# Nanobody variants against a Lachnospiraceae RNase A-like domain-containing protein

Target, an RNase A-like domain-containing protein from Lachnospiraceae: MNFKEKKVIADRISVWYDEYVDRYFSDISRFGHLKNRHIDVDDKMLMRRITNEGLYFSSTFSGLSETMIVELCLCGLHEFKDEVTLYMADRDDHEDYKLFINTDRVIGKSYYKNPQLHNWDNGAVECMDFIIAIKHRLEDNGFYIATVYPVCGDFDNW

Starting nanobody (numbered sequentially along the chain): QVQLQESGGGLVQAGGSLRLSCAVSGSTFSIVAIGWYRQAPGKQREFVASIFRSGITEYRDSVKGRFTISRDNAKNTVYLQMNSLKPEDTAVYYCNALVVKKGGRGKLEHYWGQGTQVTVSS

Predicted structure:
């Protein structure tokens, strides 16, 4: 599907997009793994997930309320309406779409896998960015949030 | 671009009331929260109250029950109703908007009004 074809469909989605975002993502249960894996998670749990699940990193928000995180995500989805509606229009794209938000303040922390065989003695790295990862809904023409998590620097490949 | 204009400050006796207004212009979909901060001479600016885009409100503990933040969407105006005022509430009150802006990546920015003086006399 070329860009002009996607734009026509995206313009149709844009008619209802704002209401969809506000209604569908009204509480934290719609935010995928955010609450269980990425809010105020202690350091032992972050490190355990890396080891047990073979992750490159594991991160958590800290010092922000659930309300603030949800509201940031909603505003991000509204600000990136053009990009998200183009993603929604391309139903054959099975990749995640990732929105990056920079805050210029510490909003969380992450542990990163040490490439050596030793433990994670270096401590957590402070994060000032976060990602909203979205996917197409299989059941309709909408999208869902797969997860939301802090990152330290550019993690486009994750 | 978001612009904020405060009004409603003044001089009031302890126990009195004032209502501050913050007129908001520009795009409102990108505003996470609009709120009030205050700064007394020689002190750091401190949070007072905020109202999120969703309508959820938050307050500094010392003002809970005395101050109420509200929004009139028709006028694009946020209000801070301040009741039972105390001399320690004396400060310059600043309206603040917390905004997600697009510029390649999303960026979280604060926008500030010019401030309005509230003076509570004994």
């Amino acid at each position: 599907m070329n860009f002009k074809e996607k734009k026509v469909i995206a313009d149709r989605i844009s008619v209802w997009y704002d209401e969809y975002v506000d209604r569908y993502f009204s509480d934290i249960s719609r935010f995928g793994h955010l609450k269980n894996r990425h809010i105020d998670v202690d350091d032992k749990m972050l490190m355990r997930r890396i080891t047990n699940e073979g992750l490159y990193f594991s991160s958590t928000f800290s010092g922000l309320s659930e309300t603030m995180i949800v509201e940031l995500c909603l505003c991000g989805l509204h600000e990136f309406k053009d990009e998200v509606t183009l993603y929604m229009a391309d139903r054959d794209d099975h990749e995640d779409y990732k929105l990056f938000i920079n805050t210029d303040r510490v909003i969380g922390k992450s542990y990163y896998k040490n490439p050596q065989l030793h433990n994670w003695d270096n401590g957590a790295v402070e994060c000032m960015d976060f990602i909203i990862a979205i996917k197409h809904r299989l059941e309709d023409n909408g999208f869902y949030i797969a997860t939301v998590y802090p990152v330290c620097g550019d993690f486009d490949n994750w | 671009q978001v612009q904020l204009q405060e009004s409603g400050g003044g001089l009031v006796q302890a126990g009195g009331s004032l209502r501050l207004s913050c007129a908001v212009s520009g795009s409102t979909f990108s505003i996470v929260a609009i709120g009030w901060y205050r700064q007394a001479p020689g002190k750091q600016r401190e949070f007072v109250a905020s109202i999120f885009r969703s309508g959820i409100t938050e307050y500094r503990d010392s003002v809970k029950g005395r101050f109420t933040i509200s929004r009139d969407n028709a006028k694009n105006t946020v209000y801070l109703q301040m009741n039972s005022l105390k001399p320690e509430d004396t400060a310059v009150y600043y309206c603040n908007a917390l905004v997600v802006k697009k510029g390649g990546r999303g960026k979280l920015e604060h926008y500030w009004g010019q401030g309005t003086q509230v003076t509570v006399s004994s």

All structures and binding effects here are model predictions, and experiments might show something different.

## 1. Ser54Ala

Ser54, in the binder's CDR2, hydrogen-bonds to Glu71 on a target helix. What is modeled here is its replacement by alanine, and it appears to impair binding severely. No reliable pose emerges. Alanine has no hydroxyl and little bulk to offer instead, which may leave it with no grip on Glu71.

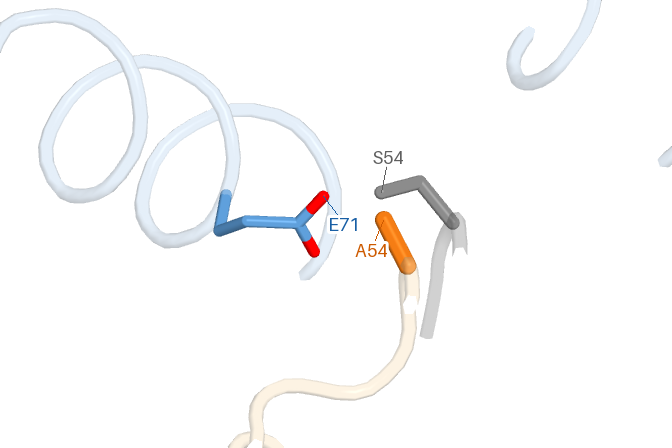
Ser54Ala beside target Glu71, with the old side chain gray, the new one orange and target residues blue. Only one of the repeated predictions is pictured each time, with dashes for its possible hydrogen bonds; the text follows the consensus of the predictions, so the two can differ.

## 2. Arg53Ser/Ser54Val

In CDR2, Arg53 forms a salt bridge with target Asp22 and both hydrogen-bonds to and rests against His78, while Ser54 holds Glu71. Evaluated for predicted binding, the pair is strongly unfavorable. The model cannot place this variant with confidence. Stripping so much polar chemistry from one loop is a plausible cause, though the two replacements cannot be separated.

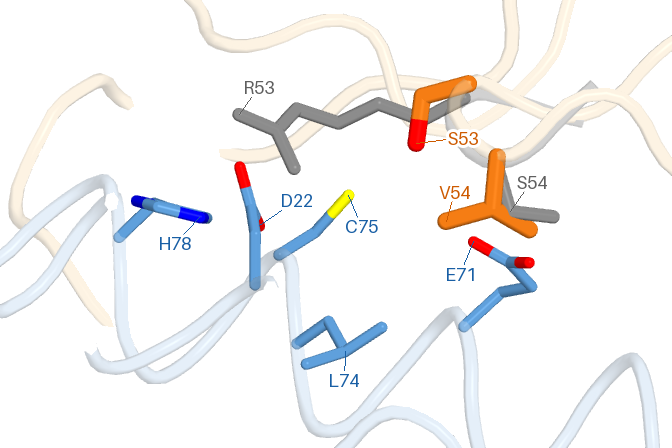
Arg53Ser/Ser54Val laid onto the incumbent's pose, near target Asp22, Glu71 and His78.

## 3. Phe52Val/Lys102Phe

CDR2's Phe52 lies against target Thr67, Met68 and Glu71. CDR3's Lys102 runs along Glu79, Phe80 and Glu83, with a backbone hydrogen bond to the first and a salt bridge to the last. My read on the prediction is probably a large loss in affinity. The pose is unresolved, and either the missing ring at 52 or the missing charge at 102 could be responsible.

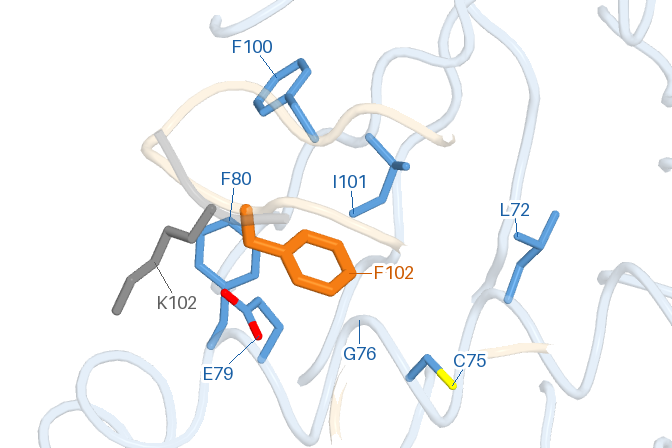
Lys102Phe laid onto the incumbent's pose, near target Glu79 and Phe80.

## 4. His110Asn

His110, in the binder's CDR3, only grazes Arg105 on a target loop. With asparagine there, predicted binding holds, and the starting design remains the incumbent. Asn110 makes the same glancing contact, so one largely neutral polar group seems as good as another.

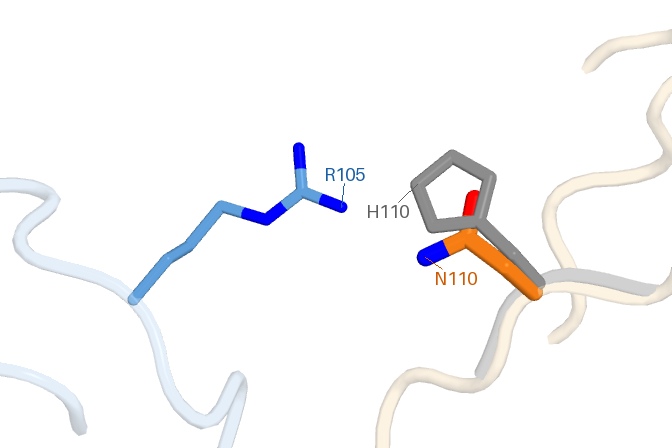
His110Asn beside target Arg105.

## 5. Phe29Gln/Ser54Asp

Phe29, in CDR1, leans on target Asp18 and His78, and Ser54 supplies its hydrogen bond to Glu71. In the presence of both replacements, modeled binding appears greatly diminished. There is no trustworthy pose to inspect. I suspect repulsion between Asp54 and Glu71, but the lost aromatic ring may also matter.

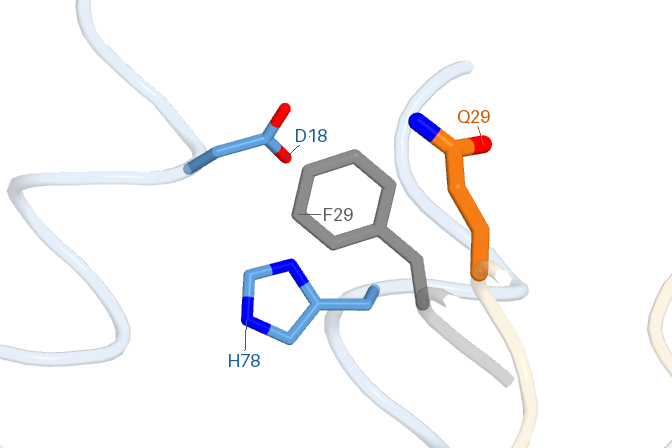
Phe29Gln laid onto the incumbent's pose, near target Asp18 and His78.

## 6. Lys102Arg/Leu108Thr

Binder Lys102 pairs with target Glu83. Leu108, also in CDR3, nestles against target Leu72 and Thr103 and forms a backbone-to-backbone hydrogen bond with the strand residue Asn102. Bearing these replacements, the binder is predicted to bind less strongly. Its placement is uncertain. Arginine keeps the charge, so the trouble may be its bulkier head or threonine's reduced hydrophobic reach.

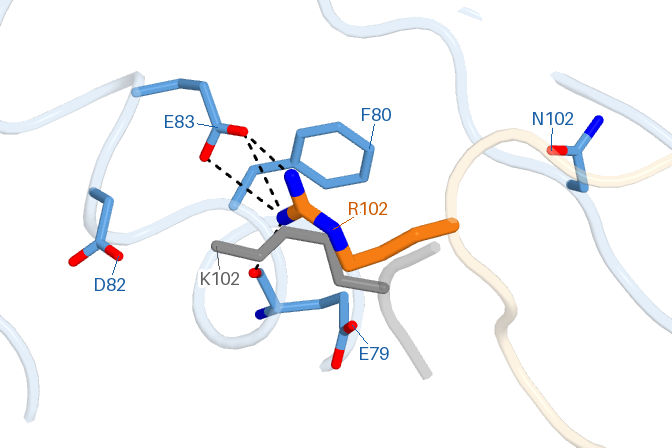
Lys102Arg near target Glu79, Phe80 and Glu83.

## 7. His110Asp

The incumbent's His110 hardly engages target Arg105. Aspartate is modeled in its place, and it appears to enhance binding greatly, making this variant the incumbent. Asp110 forms a salt bridge with that arginine, although binder Val100 loses contact with Glu79. Since the similarly sized asparagine changed little, the negative charge is the likely reason.

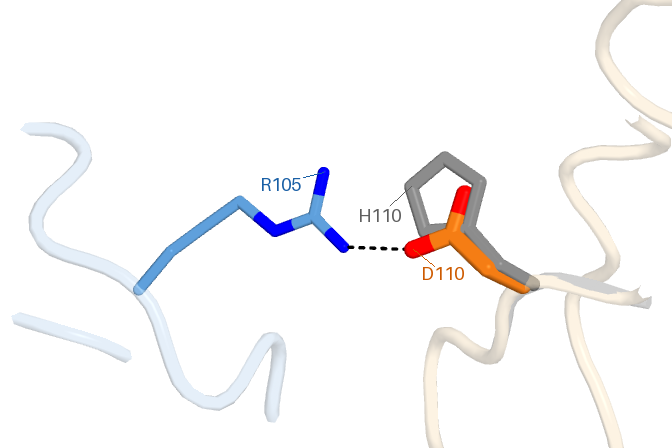
His110Asp beside target Arg105.

## 8. Ser54Leu

On the Asp110 background, binder Ser54 still hydrogen-bonds to target Glu71. Leucine is evaluated there, and the computed call is neutral, so serine stays. Leu54 hydrogen-bonds to Glu71 through its backbone and presses against Glu71 and Leu74. The hydroxyl thus seems dispensable when packing compensates, which alanine could hardly provide, although alanine was tried without Asp110.

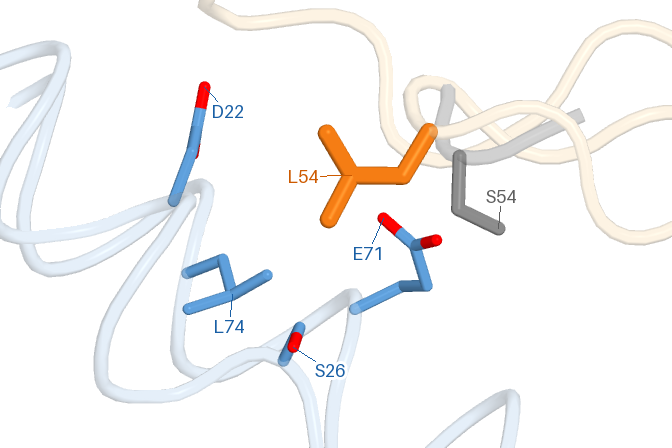
Ser54Leu near target Asp22, Glu71 and Leu74.

## 9. Phe29Leu/Asp110His

Binder Phe29 contacts target Asp18 and His78, and Asp110 pairs with target Arg105. My read on this model is probably a loss in affinity. Leu29 keeps both neighbors, but His110 gives up the salt bridge. Elsewhere, binder Ser30 and Val100 pick up Glu79, while Val32 loses Glu71 and Phe52 loses Thr67 and Glu71. Undoing the charge pair is the likeliest cause, given variant 7.

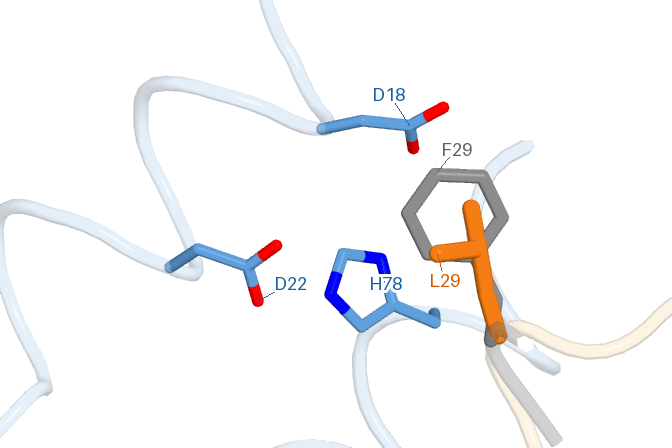
Phe29Leu near target Asp18, Asp22 and His78.

## 10. Ile56Pro/Val100Ile

Ile56, in CDR2, sits against target Thr67, and Val100, in CDR3, against Cys75. Predicted binding with the pair improves, and both replacements enter the incumbent. Pro56 keeps Thr67, while Ile100 reaches Leu72 and Glu79 as well as Cys75. Binder Arg53 also gains Cys75, and Ser54 adds a backbone hydrogen bond to Glu71. Isoleucine may fill the helix surface better and proline may steady CDR2, but neither is tested alone.

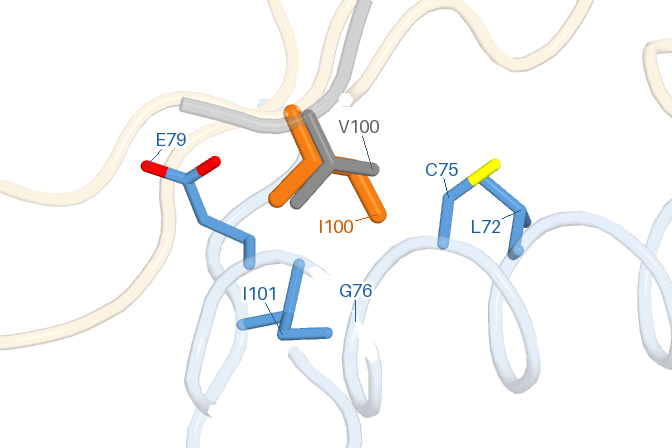
Val100Ile near target Leu72, Cys75 and Glu79.

## 11. Val99Ala/Arg105Tyr

In CDR3, Val99 has no persistent target contact, whereas the binder's own Arg105 lies on target Phe100 and forms salt bridges with Asp154 and Asp156. In the presence of these replacements, predicted binding appears unaffected, and the incumbent stands. Ala99 likewise stays clear of the target. Tyr105 contacts target Phe100 and Asn102, so ring packing may offset the lost salt bridges.

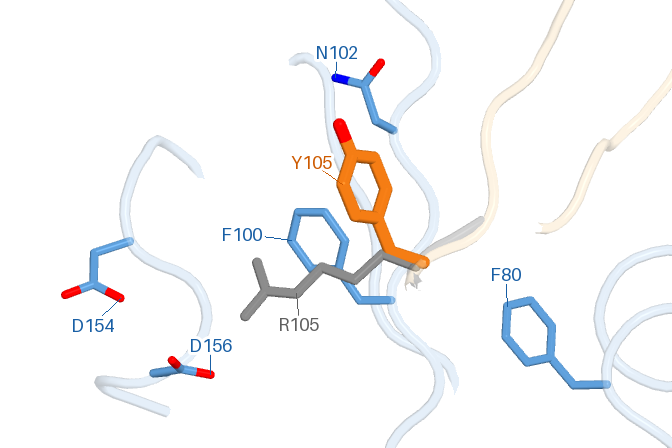
Binder Arg105Tyr near target Phe100, Asn102, Asp154 and Asp156.

## 12. Leu108Asp

Binder Leu108 covers target Leu72 and Thr103 while its backbone pairs with Asn102. Bearing aspartate there, the binder is expected to bind far less strongly. The model finds no convincing pose. Burying a carboxylate against Leu72 is probably costly, and a need for hydrophobic bulk would also fit the threonine result in variant 6.

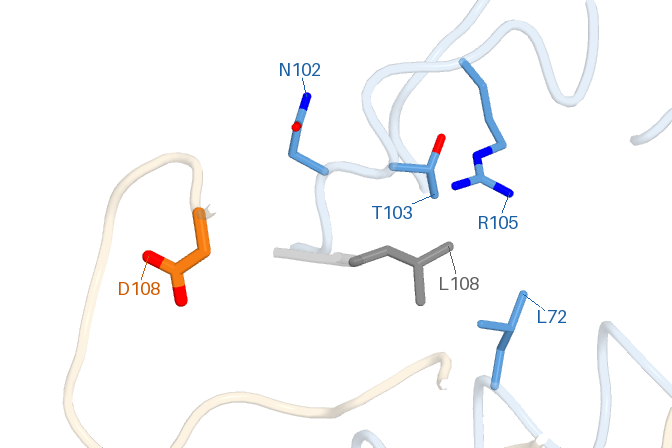
Leu108Asp laid onto the incumbent's pose, near target Leu72, Asn102 and Thr103.

## 13. Ser54Pro/Arg105Lys

Binder Ser54 now holds target Glu71 through both side chain and backbone, and binder Arg105 engages Phe100, Asp154 and Asp156. Modeled together, the replacements appear to impair binding severely. No dependable pose results. Proline lacks both the hydroxyl and the backbone NH and could distort CDR2, making it my main suspect, though lysine's share is unknown.

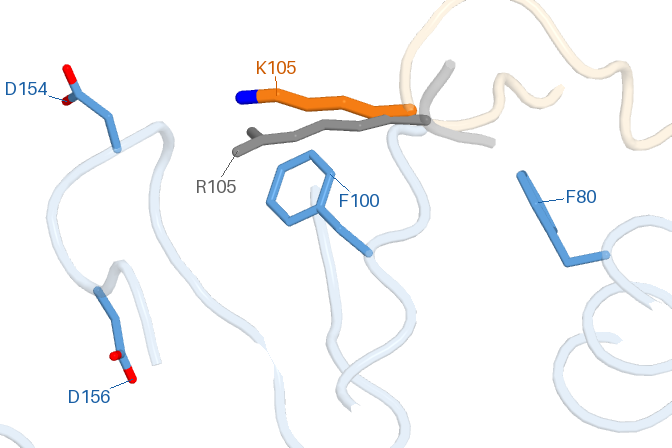
Binder Arg105Lys near target Phe100, Asp154 and Asp156.

## 14. Phe29Leu/Arg105Tyr

In the incumbent, Phe29 no longer touches the target consistently, while binder Arg105 keeps Phe100 and its two aspartate partners. The predicted call on this pair is neutral, and neither replacement is kept. Leu29 just brushes target Cys75, and Tyr105 again meets Phe100 and Asn102. Position 29 seems peripheral in this pose, which supports blaming His110 in variant 9.

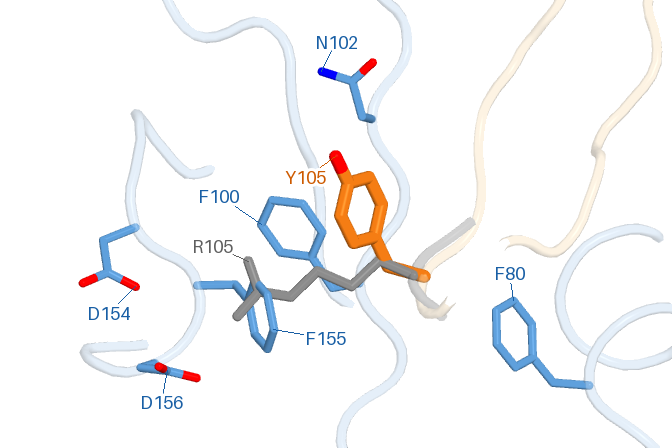
Binder Arg105Tyr among target Phe80, Phe100, Asn102, Asp154 and Asp156.

## 15. Ser54Leu/Arg105Tyr

These replacements remove Ser54's side-chain hydrogen bond to target Glu71 and binder Arg105's salt bridges to Asp154 and Asp156. My read on the prediction is probably no real difference, so the incumbent stays. Leu54 keeps the backbone bond and contacts Asp22, Glu71 and Leu74, while Tyr105 lies on Phe100 and Asn102. Binder Ile100 gains Gly76, and Arg53 stops packing against His78. Nonpolar contact again seems to substitute for polar bonds.

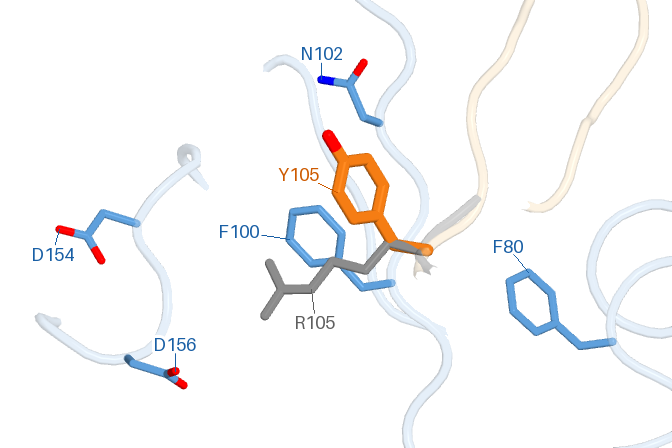
Binder Arg105Tyr beside target Phe100 and Asn102, with Asp154 and Asp156 nearby.

## What the target asks of a binder

The best design is variant 10, carrying Ile56Pro/Val100Ile/His110Asp. It is predicted to bind far better than the start, with moderate confidence in the modeled interface.

Final sequence: QVQLQESGGGLVQAGGSLRLSCAVSGSTFSIVAIGWYRQAPGKQREFVASIFRSGPTEYRDSVKGRFTISRDNAKNTVYLQMNSLKPEDTAVYYCNALVIKKGGRGKLEDYWGQGTQVTVSS

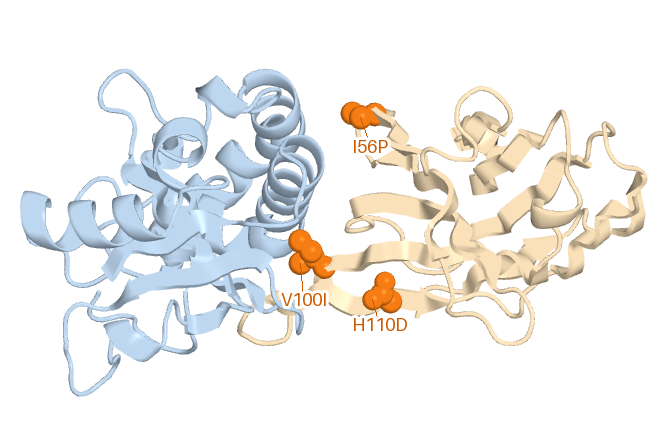
The final complex, target pale blue and binder pale orange, with side chains that differ from the start as orange spheres.

The predictions favor hydrophobic cover for the target's helical face from Thr67 to Cys75, supplied by binder Val32, Phe52, Pro56, Leu98, Ile100 and Leu108. Binder Gly106 and Leu108 also pair their backbones with the target strand at Phe100 and Asn102.

Around that core, the models favor complementary charges. The clearest case is binder Asp110 opposite target Arg105. Binder Arg53 facing Asp22 and Lys102 facing Glu83 look worth keeping, although neither is replaced alone. Binder position 54 accepts serine or leucine, and 105 accepts arginine or tyrosine, while Leu29 and Ala99 appear tolerated.

The predictions argue most directly against alanine at 54, aspartate at 108 and giving up the negative charge at 110. Valine, aspartate or proline at 54, and threonine at 108, are also suspect, though each fares poorly only alongside another replacement.